The surface covered by this nanobody is a set of strands bearing hydrophobic and small polar side chains, bordered by helices and loops rich in acidic residues. It belongs to PulF, a type II secretory pathway component from Rhodobacterales, and the sequence may represent one domain. All structures and outcomes here were computed; no binder was made or measured.

Target: MTEEKKPKRPQQVFTLVIEVGRCAGDGLPKGATGAALMCYASGVDEAEAVRETVALLKTADMAPLDVSGYGTLEERLANGDEIDAEERALMQRALAENSVVVAQVTPFYD

Starting nanobody: EVQLVESGGGLVQAGGSLRLSCVASGITISSHSMAWYRQPPGNERDWVATIIFRLTYYADSVKGRFTVSRDNAKNTLYLQMNSLEPEDTATYYCWDENRQIWGQGTLVTVSS

Predicted structure:
């Protein structure tokens, strides 16, 4: 028996909105000047979820500029958010796969 | 049935104000990316404003004059339009980015 075990910090799913600019090959629609990405990201805390999301977006040739956090599933429910079955399924997928799901891309046009 | 229904359009003099509403039914929009677009006569549909949670984004042509907002208790998206110009004449559409659905549109005519 090990003398001391480090406690496992449970993975949680975080809701993030990432503002991105433009880069060659980023896959955003022509004419868009940038976009907001709604993401569900697994992590032990928000800082890890943010780091993993930013890293993933950079490997997809995107240009993250700003991050806004909206908390865990539990925190959003406590704040009065209604989370329908489709959104909940995407959050559960991100958690189960220990991954980041980009749930929505909202382009901006000037 | 899932619907977005706009209202509040009409005829207004330049310099005037209007408030557009978009009532959602059959879905809850509180965590959705919601937007207003407009289609001037004979032109393509142009982006106007987007709201995601508390974040708002505006096309340059409407910044400082238009305000997008949402009342989650009423499941309703709003567009407050101030200092209206003849160039704002268009049919205004509500858009739910998550569900990829449009409303029917409401016509705004700004006379000089």

Residues are numbered sequentially along each chain, without an antibody scheme. At the start, the binder's CDR2 lay across the strands, CDR1 met the target's Glu82, Glu87 and Thr106, CDR3 reached Gln104, and framework Trp47 rested on Phe108 and Tyr109. Every swap below is in the binder.

## Mutant 1

Thr28Lys, in CDR1, scored above the starting design and became the current lead. Threonine's hydrogen bond to the target's Glu82 disappeared, but lysine kept the packing, and binder Ile52 gained contact with Thr106. A positive charge plausibly suited this acidic edge, although no salt bridge formed.

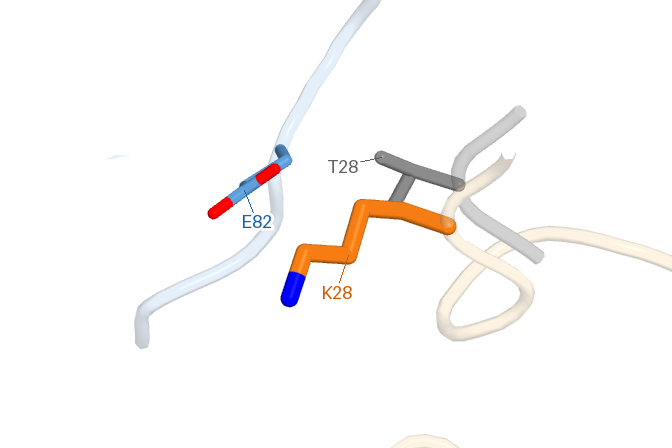
Thr28Lys beside Glu82, with the old side chain gray, the new one orange and target residues blue. In every panel, a dashed line is a polar contact in that particular model; the text follows the consensus of the predictions, so the two can differ.

## Mutant 2

Phe53Tyr, in CDR2, was a far poorer predicted binder than the current lead. Phenylalanine had nestled among the target's Thr15, Val17, Met38, Tyr70 and Arg76, whereas the mutant could not be placed reliably. The added hydroxyl may have been too bulky or polar for that pocket.

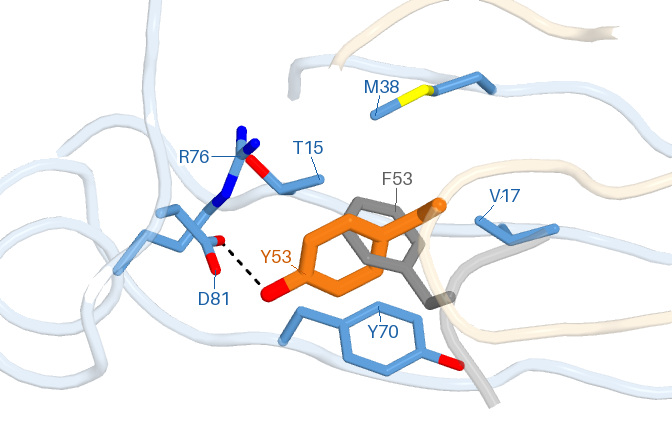
Phe53Tyr with target Thr15, Val17, Met38, Tyr70, Arg76 and Asp81.

## Mutant 3

Ser31Pro + Glu97Gly scored below the current lead. In CDR1, proline gave up serine's hydrogen bond to the target's Glu87 and only grazed its surroundings. In CDR3, glycine lost most of glutamate's packing against Gln104. Contacts gained elsewhere apparently did not compensate, and either swap could have been responsible.

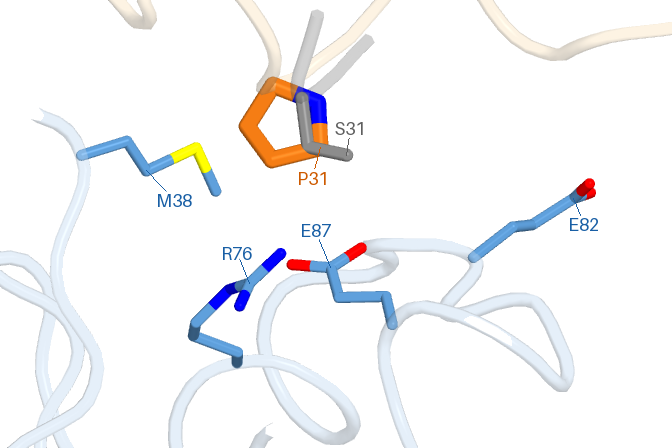
Ser31Pro near target Met38, Arg76, Glu82 and Glu87.

## Mutant 4

With Phe53Pro + Leu55Val, the design scored far below the current lead. No dependable binding position emerged. Proline removed the pocket-filling ring, while valine shortened a CDR2 side chain that had lain against the target's Val17, Ser68 and Tyr70. Together they probably stripped away too much hydrophobic contact.

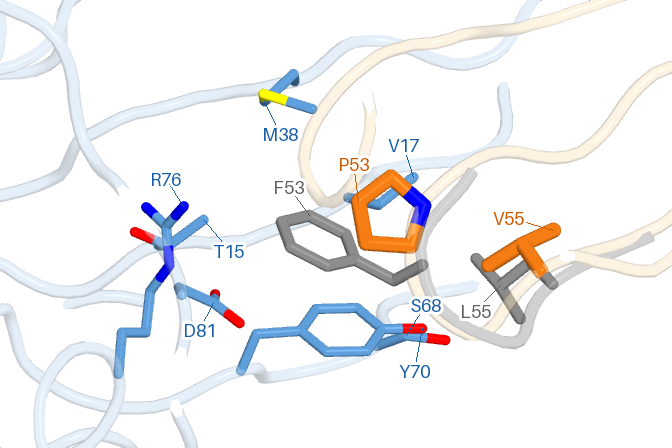
Phe53Pro + Leu55Val laid onto the earlier pose, near target Val17, Met38, Ser68 and Tyr70.

## Mutant 5

Ser31Asp + Ala59Tyr made a much poorer predicted binder. Aspartate formed a salt bridge with the target's Arg76, but sat close to Glu87, serine's former hydrogen-bond partner. Tyrosine, in CDR2, pressed against Asp110, which alanine had only brushed. Repulsion from Glu87 was a plausible cost, though the tyrosine may also have contributed.

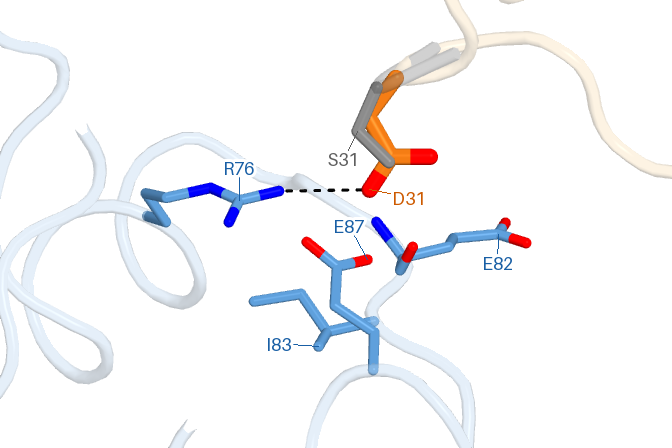
Ser31Asp among target Arg76, Glu82, Ile83 and Glu87.

## Mutant 6

Lys28Arg scored above the current lead and replaced it. Arginine kept the packing against the target's Glu82 and added a salt bridge. Its broad guanidinium group probably met the carboxylate more readily than lysine's amine had.

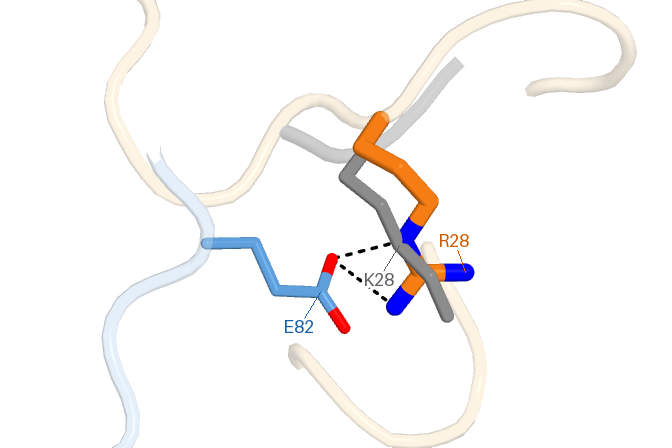
Lys28Arg beside target Glu82.

## Mutant 7

Ser31Arg + Tyr57Phe fell far below the current lead. Serine had hydrogen-bonded to the target's Glu87, and the CDR2 tyrosine had covered Ala36 and Phe108. The mutant's placement was too uncertain to yield contacts, leaving the drop unexplained.

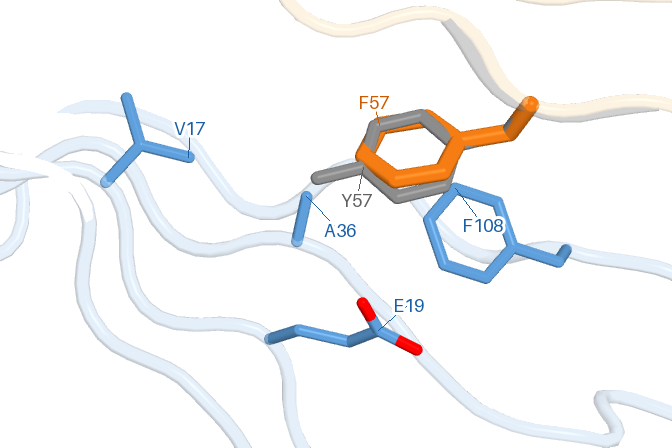
Tyr57Phe laid onto the earlier pose, near target Val17, Glu19, Ala36 and Phe108.

## Mutant 8

Ser31Arg + Phe53Tyr was a far poorer predicted binder, with no reliable arrangement on the target. The tyrosine alone had already unsettled the complex, presumably at the Met38 and Tyr70 pocket, so this pair revealed little about the arginine.

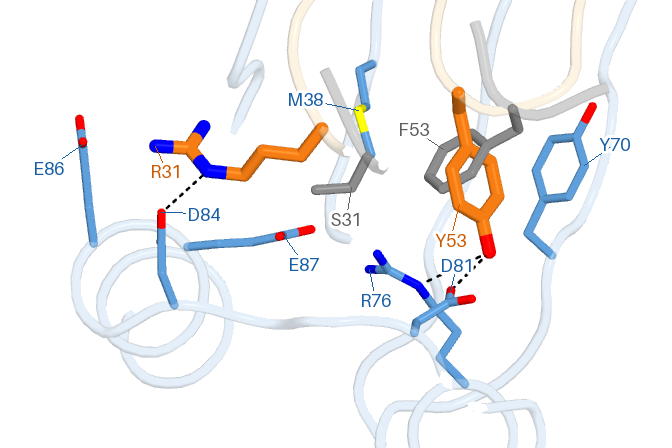
Ser31Arg + Phe53Tyr with target Met38, Tyr70, Arg76, Asp84, Glu86 and Glu87.

## Mutant 9

Ser31Arg + Glu97His scored well below the current lead, by a large margin. The swaps replaced the serine bonded to the target's Glu87 and the glutamate resting on Gln104. Again the complex was uncertain. Arg31 had now appeared in three such mutants, but never alone.

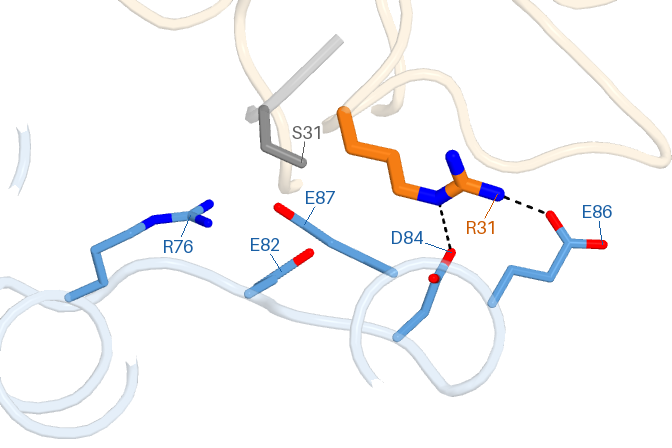
Ser31Arg near target Arg76, Glu82, Asp84, Glu86 and Glu87.

## Mutant 10

Phe53Tyr, this time with Arg28 in place, was a far poorer predicted binder than the current lead. Phenylalanine's pocket contacts again gave way to an unreliable placement, strengthening the inference that the site could not accommodate a hydroxyl.

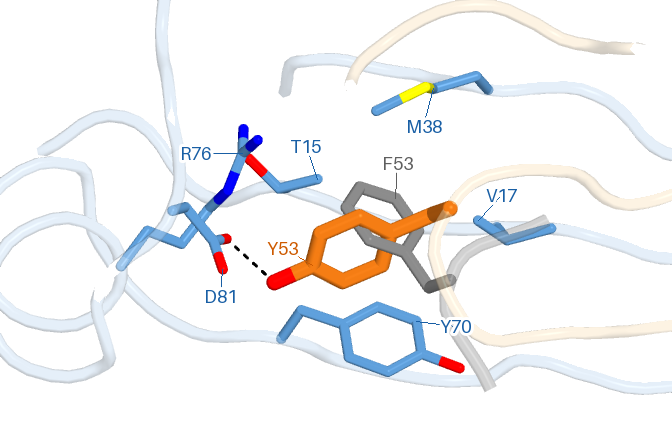
Phe53Tyr amid target Thr15, Val17, Met38, Tyr70, Arg76 and Asp81.

## Mutant 11

Ser33Ala + Tyr57Glu scored far below the current lead. The nanobody shifted to a different pose. Alanine, in CDR1, lacked serine's hydrogen bond to the target's Thr106 and merely skimmed Ser68 and Tyr70. Glutamate found no stable partner, where tyrosine had covered Ala36 and Phe108. Losing both anchors may have released the original pose.

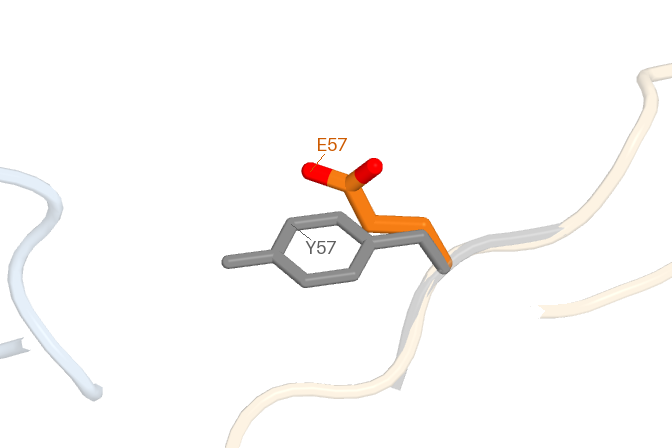
Tyr57Glu with the old binder laid onto the new pose and no target residue near enough to draw.

## Mutant 12

Ser30Asp + Ser33Asp produced a much poorer predicted binder. No convincing complex was modelled. Ser30 had lightly touched the target's Glu82, and Ser33 had bonded to Thr106. Two new carboxylates in CDR1 probably suited neither the acidic edge nor the close fit against the strand.

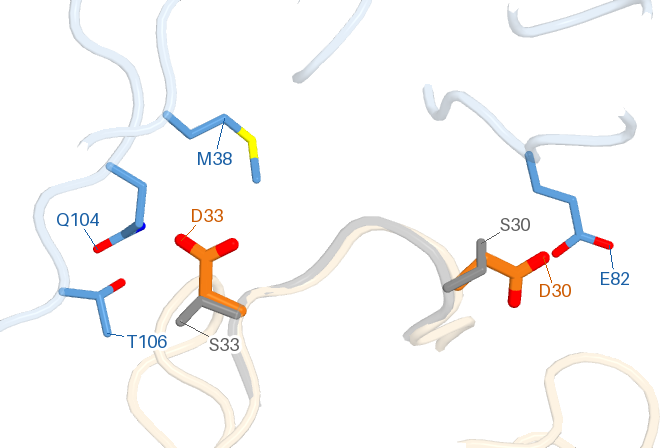
Ser30Asp + Ser33Asp laid onto the earlier pose, near target Met38, Glu82, Gln104 and Thr106.

## Mutant 13

Leu55Lys + Tyr57Phe scored far above the current lead and was carried forward. Lysine kept leucine's packing on the target's Val17 and traded its other contacts for a salt bridge with Asp66 and a hydrogen bond to Ser68. Its long chain and charged tip seemed suited to this mixed patch. Phenylalanine retained Ala36 and Phe108 and added Val17 and Glu19.

Elsewhere, binder Ser31 exchanged its bond with Glu87 for a backbone bond to Gln104, and Arg28 stopped packing on Glu82. Neither swap could be credited alone.

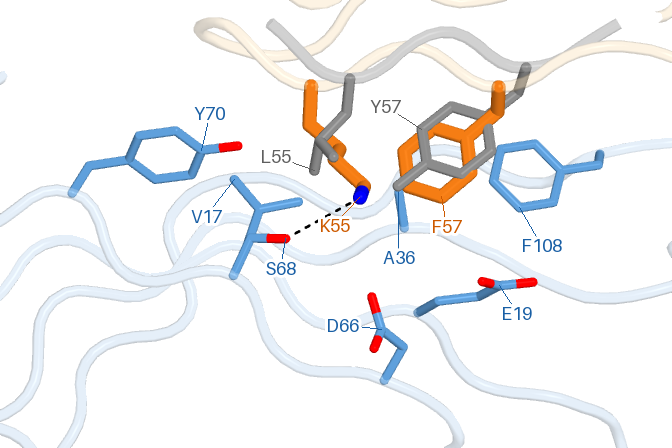
Leu55Lys + Tyr57Phe with target Val17, Glu19, Ala36, Asp66, Ser68 and Phe108.

## Mutant 14

Arg54Gly + Phe57Tyr was a poorer predicted binder than the current lead. Glycine removed a CDR2 salt bridge with the target's Asp81 and most of the packing on Tyr70. The restored tyrosine kept Glu19, Ala36 and Phe108 but lost Val17. Either loss could have mattered.

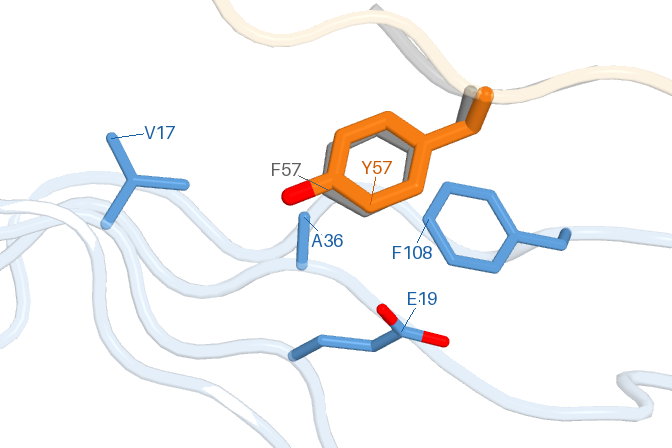
Phe57Tyr near target Val17, Glu19, Ala36 and Phe108.

## Mutant 15

Ser31Arg + Ile52Val scored above the current lead and took its place. In place of serine's backbone bond to the target's Gln104, arginine formed salt bridges with Asp84 and Glu86 and packed on Asp84 and Glu87. Valine, in CDR2, kept Ala36 and exchanged Met38 for Val17 and Thr106. Binder Ser33 and Asn98 gained hydrogen bonds to Gln104.

Given its earlier results, Arg31 apparently depended on context. The smaller valine or the altered residues at 55 and 57 may have let it reach the acidic cluster.

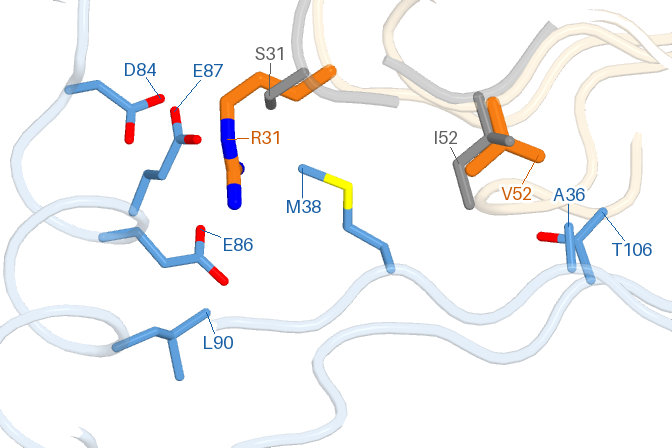
Ser31Arg + Ile52Val with target Ala36, Met38, Asp84, Glu86, Glu87 and Thr106.

## Mutant 16

Ala59Tyr was a poorer predicted binder, and the current lead stayed. Tyrosine packed against the target's Asp110, where alanine had made only glancing contact. The contacts did not explain the drop, though crowding a carboxylate with a ring may have been costly.

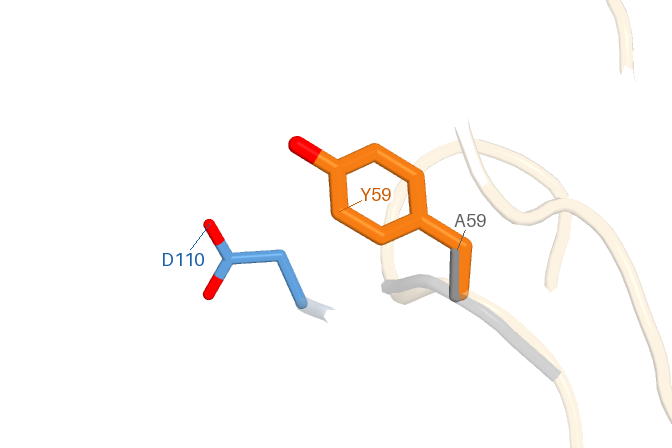
Ala59Tyr beside target Asp110.

## The final design and what the target favors

The best design was mutant 15, carrying Thr28Arg + Ser31Arg + Ile52Val + Leu55Lys + Tyr57Phe. It was a far better predicted binder than the start, and its interface was modelled with confidence.

Final nanobody: EVQLVESGGGLVQAGGSLRLSCVASGIRISRHSMAWYRQPPGNERDWVATIVFRKTFYADSVKGRFTVSRDNAKNTLYLQMNSLEPEDTATYYCWDENRQIWGQGTLVTVSS

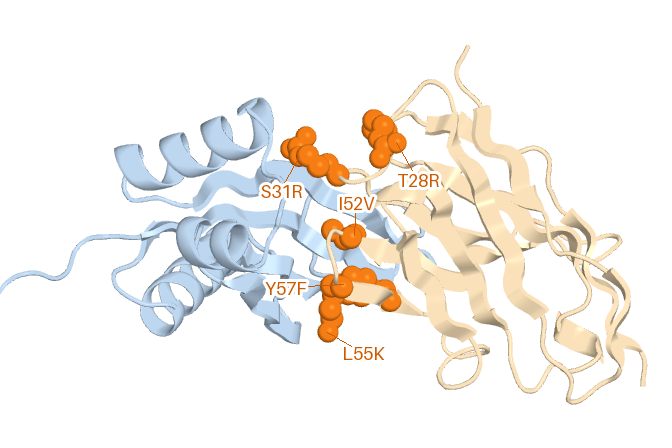
The final complex, with the target pale blue, the binder pale orange and side chains differing from the start as orange spheres.

The predictions favored a hydrophobic center on the target's strands: binder Phe53 against Thr15, Met38, Tyr70 and Arg76, with Val52 and Phe57 over Val17 and Ala36. Small, polar Ser33 bonded to Gln104 and Thr106. Trp47, never varied, covered Phe108 through Asp110.

Around that center, they favored long, positive side chains facing the target's acids: Arg31 at Asp84 and Glu86, Arg54 at Asp81, and Lys55 at Asp66. Arg28 helped when introduced, but was not among the final contacts. Support for the choices at 31, 52, 54, 55 and 57 came from paired swaps, and Arg31 succeeded in only one setting.

The clearest swaps to avoid were Phe53Tyr and Ala59Tyr, each unfavorable alone. On the weaker evidence of pairs, the predictions also disfavored acidic residues at 30, 31, 33 or 57, proline at 31 or 53, and the loss of Ser33, Arg54 or Glu97.